Biochemist: The target is 30S ribosomal protein S17 from a Candidatus Woesearchaeota archaeon.

Target sequence: MAKRVGRIYEVKHTKGSQKVTGILRQRTGGGKGWTGTKVMYEAPVKLGLKIDDIVEFVPGRVVRKESNRRIMKVTKIIERK

Starting minibinder: QAARPLSKATIELYLDMIDYLLELLVNDDSPAMQSPAVRSAVKASIRTMARELKANGVKDDLDFILEFAADDDEQQ

Structural biologist: All the structures and binding effects we discuss are computed predictions, not laboratory measurements.

Biochemist: What do the binder changes V26F and F68Q do?

Structural biologist: They are predicted to be severely damaging. V26 in helix 1 and F68 in helix 3 both rest against target I23 and M40. Crowding that hydrophobic patch or offering it a polar amide could hurt, but no reliable pose emerges to show how.

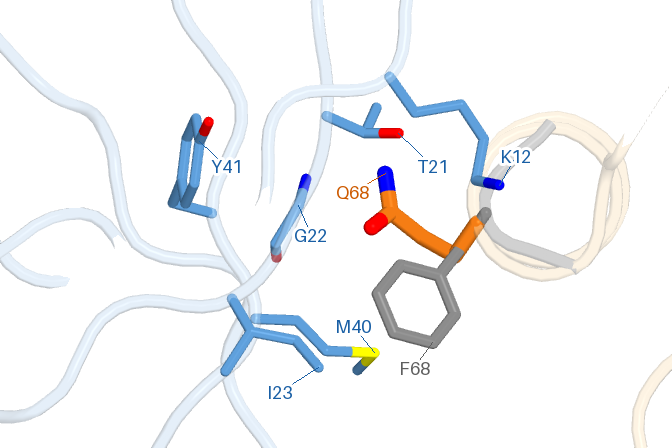
F68Q overlaid on the earlier pose near target I23 and M40, with the old side chain gray, the new orange and target residues blue. In every panel, a dashed line is a polar contact in that particular model; only those that persist from model to model count as bonds in the text.

Biochemist: What about D19Y, K43L, D61Y and E67T?

Structural biologist: This candidate is predicted to bind worse than the baseline, our starting design. The tyrosines find packing around target V63, but the aspartates' salt bridges to target R69 and R61 vanish and the pose shifts. Those arginines probably favor acidic partners.

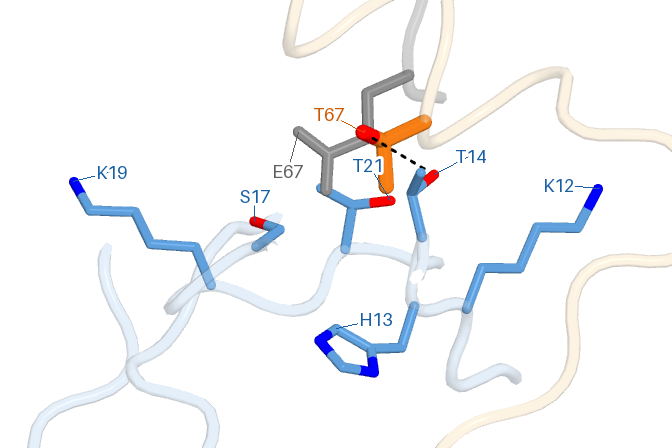
E67T near target K12, T14 and T21.

Biochemist: And E12R, I65M, E67D and F68Q?

Structural biologist: They are expected to reduce affinity sharply. In the baseline, helix 3 uses I65, E67 and F68 to cover target V63, T21 and M40, respectively. The candidate cannot be placed confidently. F68Q is again a suspect, though it is not isolated.

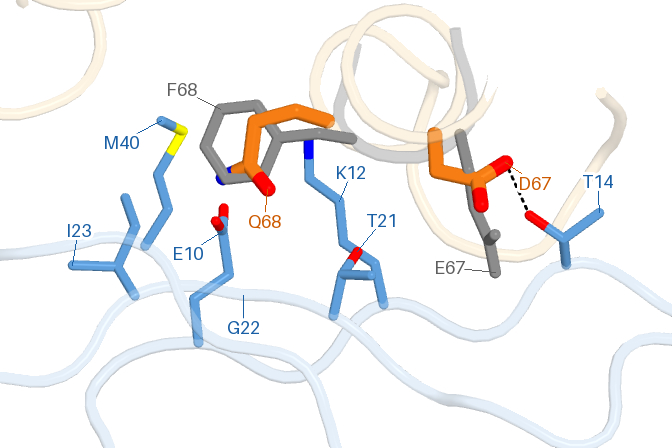
F68Q and E67D near target T14, T21, I23 and M40.

Biochemist: How do D60K and F64L fare?

Structural biologist: The pair is predicted to be damaging. F64 spans target T21, M40 and I71, whereas leucine reaches only target E42 and I71. The lysine makes no lasting contact and may be unwelcome near target R64.

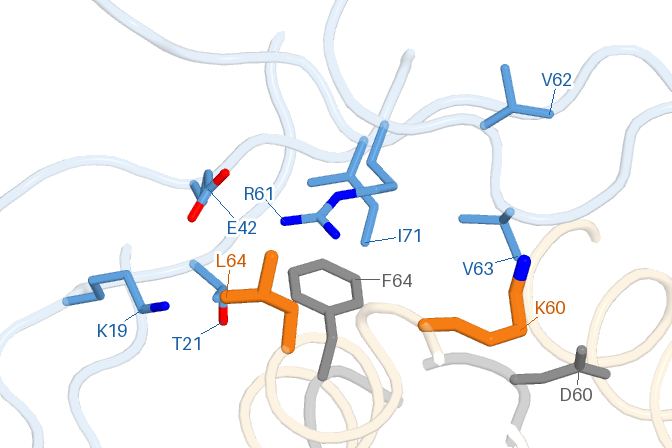
F64L and D60K with target T21, E42, V63 and I71.

Biochemist: Suppose we combine L22M, N27Q, F64Y and E67L.

Structural biologist: That candidate is predicted to bind worse. The original L22 and F64 both touch target M40, while N27 and E67 hydrogen-bond to the target's K38 backbone and S17. Without a trustworthy new pose, the cause stays open.

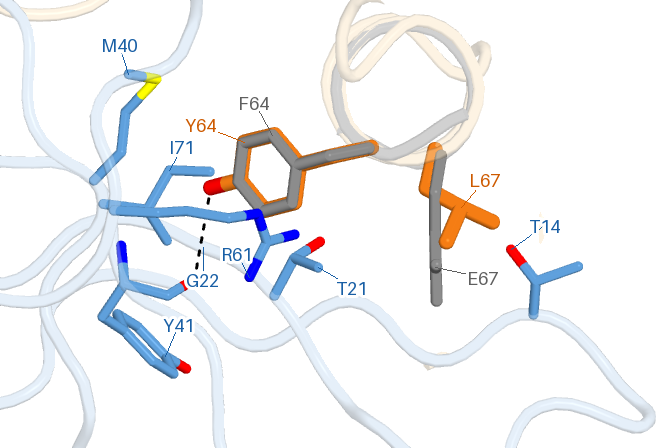
F64Y and E67L near target T14, T21, M40 and I71.

Biochemist: What happens with E23Y and A70Q?

Structural biologist: They are predicted to be tolerated, without gain, so the baseline stays. Tyrosine loses the salt bridge to target R69 but still lies against it. Binder position 70 keeps its backbone hydrogen bond to target K12, which needs no particular side chain.

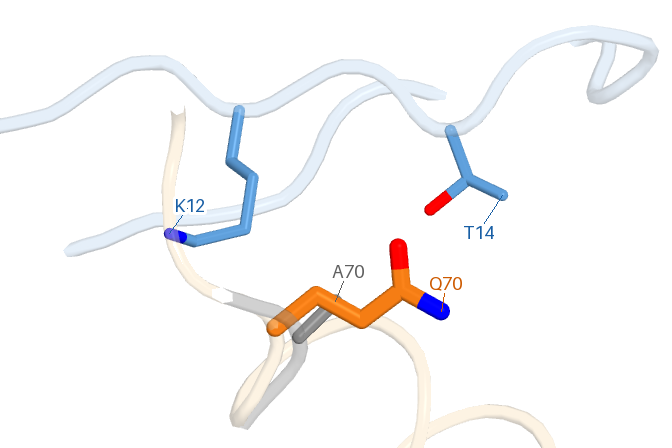
A70Q beside target K12 and T14.

Biochemist: And K43R with D61E?

Structural biologist: This pair is expected to enhance affinity and joins the baseline. R43 in helix 2 gains a salt bridge to target E10. The loop's E61 keeps its bridge to target R61, adding packing there and on target V63 and I71, plus a backbone hydrogen bond with V63. Either change could be responsible.

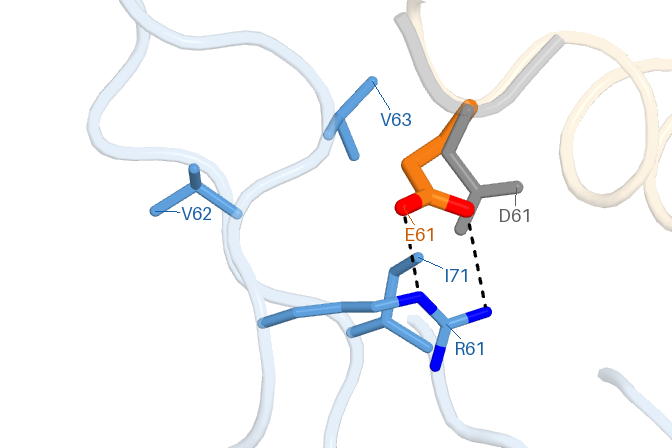
D61E near target R61, V63 and I71.

Biochemist: What about L15F and D16G?

Structural biologist: The candidate is predicted to bind about as well, and is not carried forward. Phenylalanine leans on target R64 as leucine does. Glycine gives up a salt bridge to that arginine, suggesting this bridge is dispensable.

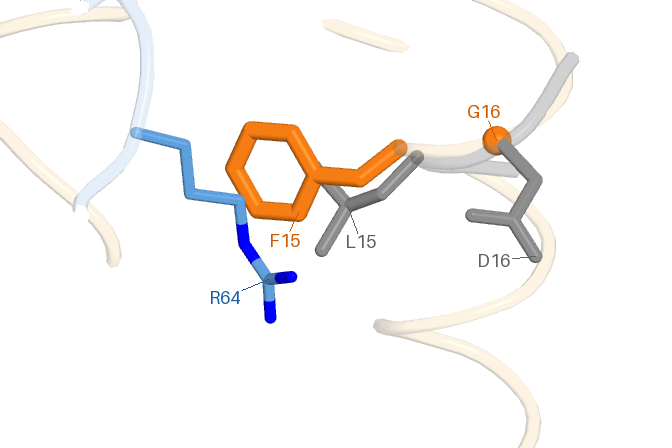
L15F and D16G beside target R64.

Biochemist: Take D19Q, N27E, A70E and Q75T.

Structural biologist: Together they are expected to reduce affinity. Binder position 19 loses its salt bridge and backbone hydrogen bond to target R69, and binder L22 loses its packing. E27 picks up a bridge to R69, apparently too little compensation, while letting go of target K38.

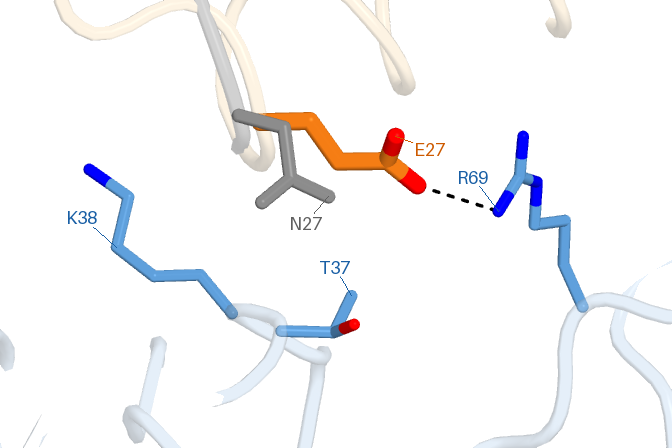
N27E near target K38 and R69.

Biochemist: What do L22I and V26E do?

Structural biologist: They are predicted to be very damaging. Both original side chains lie against target M40. No dependable pose results, but burying a charge is usually costly, and beta-branched isoleucine may suit the helix less well.

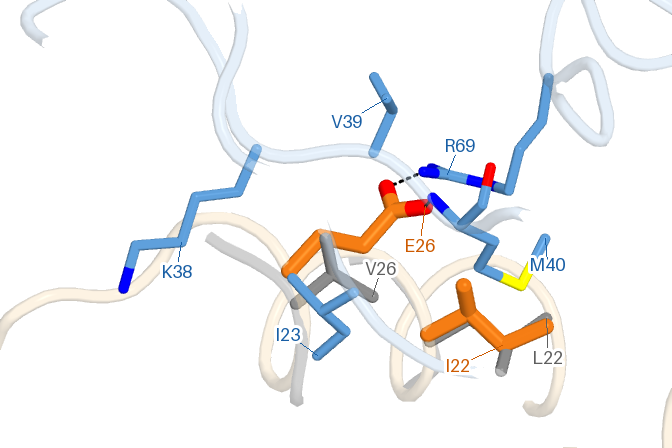
V26E and L22I near target I23, V39, M40 and R69.

Biochemist: And D29N with E61K?

Structural biologist: This candidate is predicted to bind worse. Asparagine trades salt bridges to target R25 and K38 for a hydrogen bond to K38. Lysine loses the bridge to target R61, retaining only packing on target V63. Both loops seem to benefit from negative charge.

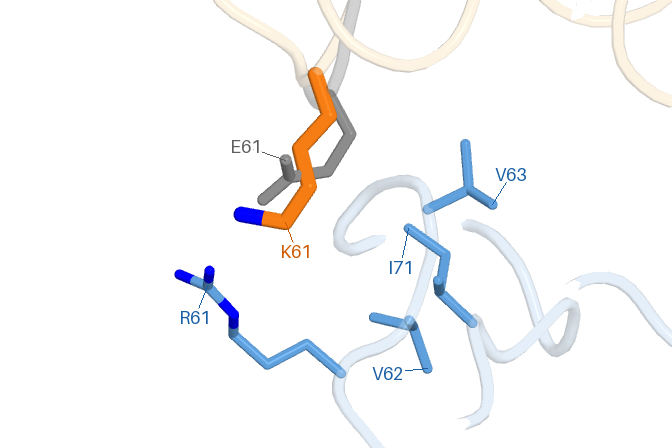
E61K near target R61, V63 and I71.

Biochemist: How about D16P, E23D, E61D and E67R?

Structural biologist: The set is predicted to be advantageous and becomes the baseline. R67 forms a salt bridge with target E42, despite lying near target R61. D23 and the restored D61 keep their bridges to target R69 and R61. Proline gives up the bridge to target R64, but binder D19 and D60 now pair with it. No single change can claim the gain.

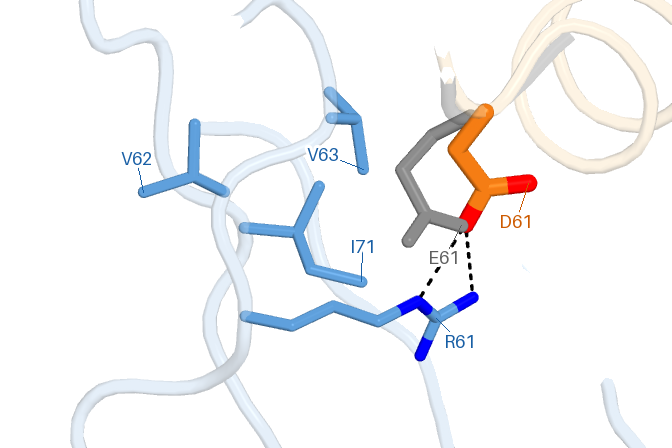
E61D near target R61 and V63.

Biochemist: What follows from L15I, L22Y, D71M and D72N?

Structural biologist: The candidate is predicted to bind far worse. It adopts a different pose, with Y22 off target M40, M71 on that patch, and D72's salt bridge to target K12 gone. Tyrosine may be too bulky for leucine's place.

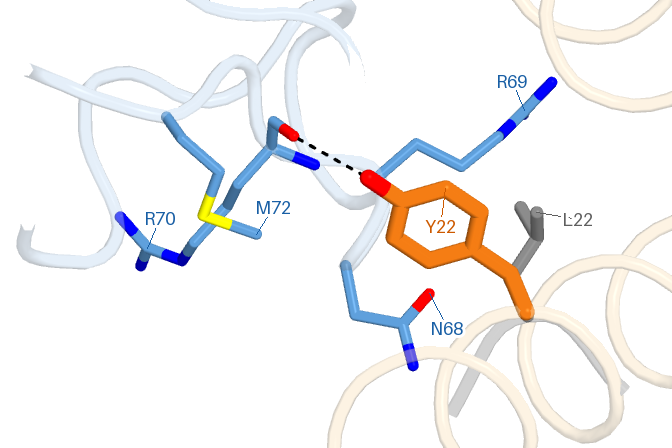
L22Y near target R69 and R70, with the old binder overlaid on the new pose.

Biochemist: And D19E with F68L?

Structural biologist: They are expected to reduce affinity greatly. Leucine keeps target G22 and M40 but misses I23. Glutamate preserves the bridges to target R64 and R69, yet binder D60 loses its bonds to target R64 and K65. Exact size may matter at either position.

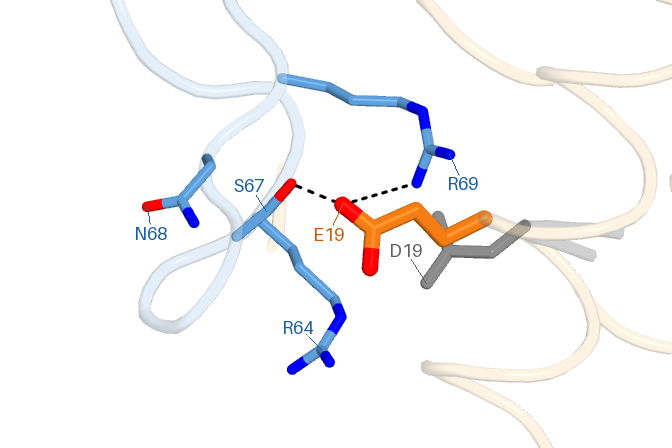
D19E among target R64, S67 and R69.

Biochemist: What about P5K and L62F?

Structural biologist: This candidate is predicted to bind better, and both changes enter the baseline. Neither position touches the target consistently, before or after, so contacts don't explain it. An effect on the binder's own fold is possible.

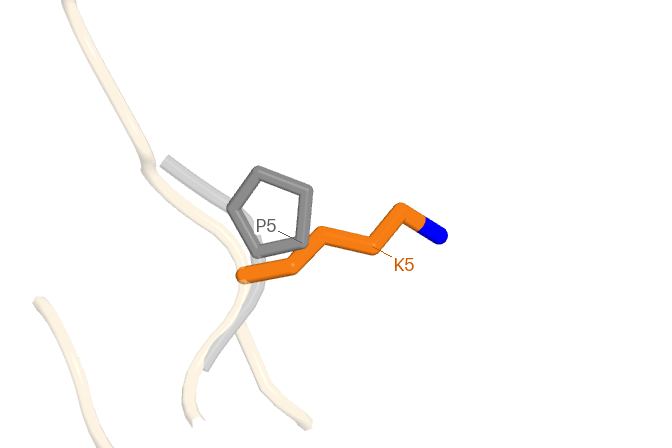
P5K, with no target residue close enough to draw.

Biochemist: How do R39D and D60E fare?

Structural biologist: They are predicted to be strongly damaging. Reversing the charge at binder position 39 removes a salt bridge to target E10. E60 keeps its bonds to target R64 and K65, but its neighbor D61 loses the backbone hydrogen bond with target V63.

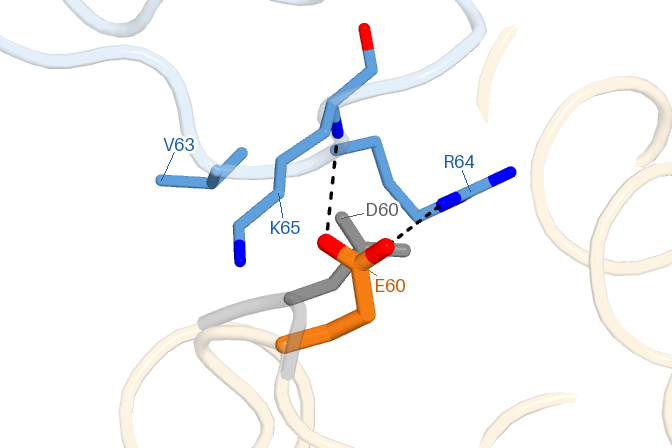
D60E beside target V63, R64 and K65.

Biochemist: And I11K with M17Q?

Structural biologist: These are expected to leave affinity about unchanged, and the baseline stands. Both helix 1 positions lack persistent target contacts in either form, which may explain the tolerance.

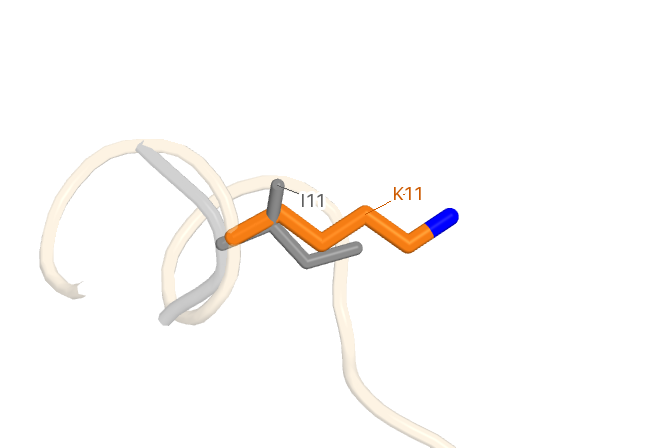
I11K, with no target residue near enough to show.

Biochemist: What about D23P, D60E, R67K and A70S?

Structural biologist: That candidate is predicted to bind much worse. P23 and K67 lose salt bridges to target R69 and E42, respectively, while E60 and S70 keep their positions' bonds. Proline may also distort helix 1, where D19 loses its backbone hydrogen bond to target R69.

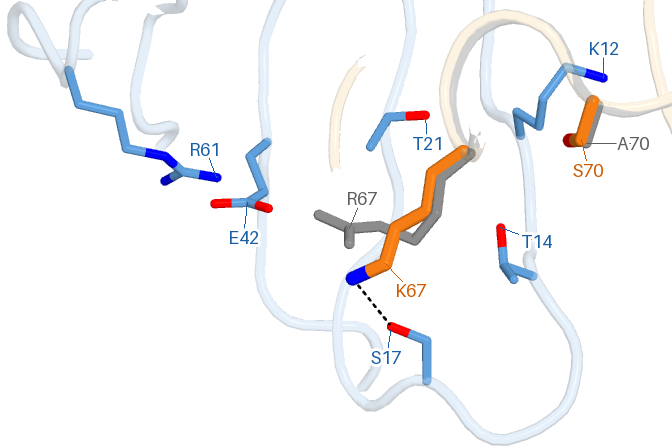
R67K and A70S near target K12, T14, S17 and E42.

Biochemist: Which design comes out best overall?

Structural biologist: The one carrying P5K, D16P, E23D, K43R, L62F and E67R. It is predicted to bind far better than the start, with a confidently modelled interface.

Final sequence: QAARKLSKATIELYLPMIDYLLDLLVNDDSPAMQSPAVRSAVRASIRTMARELKANGVKDDFDFILRFAADDDEQQ

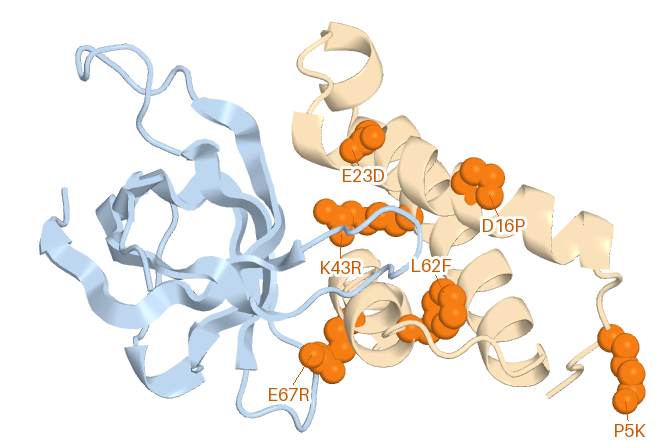
The final complex, with the target pale blue, the binder pale orange and side chains that differ from the start as orange spheres.

Biochemist: So what does this target want from a binder?

Structural biologist: The predictions favor a hydrophobic center ringed by complementary charges. Aliphatic L22 and V26 and aromatic F64 and F68 on the binder cover the target's patch around I23, M40 and I71.

Around it, binder acids meet target bases: D19 pairs with R64 and R69, D23 with R69, D29 with R25 and K38, D60 with R64, an acid at 61 with R61, and D72 with K12. Binder arginines at 39 and 43 meet target E10, and another at 67 meets target E42.

Because the changes come in groups, individual preferences remain inferences. Still, the predictions argue against putting charge or extra bulk in the center, shrinking its phenylalanines, removing the acids at binder positions 19 and 61, reversing the charge at 39, or placing proline at 23. Even lengthening aspartate to glutamate deserves caution at 19 and 60.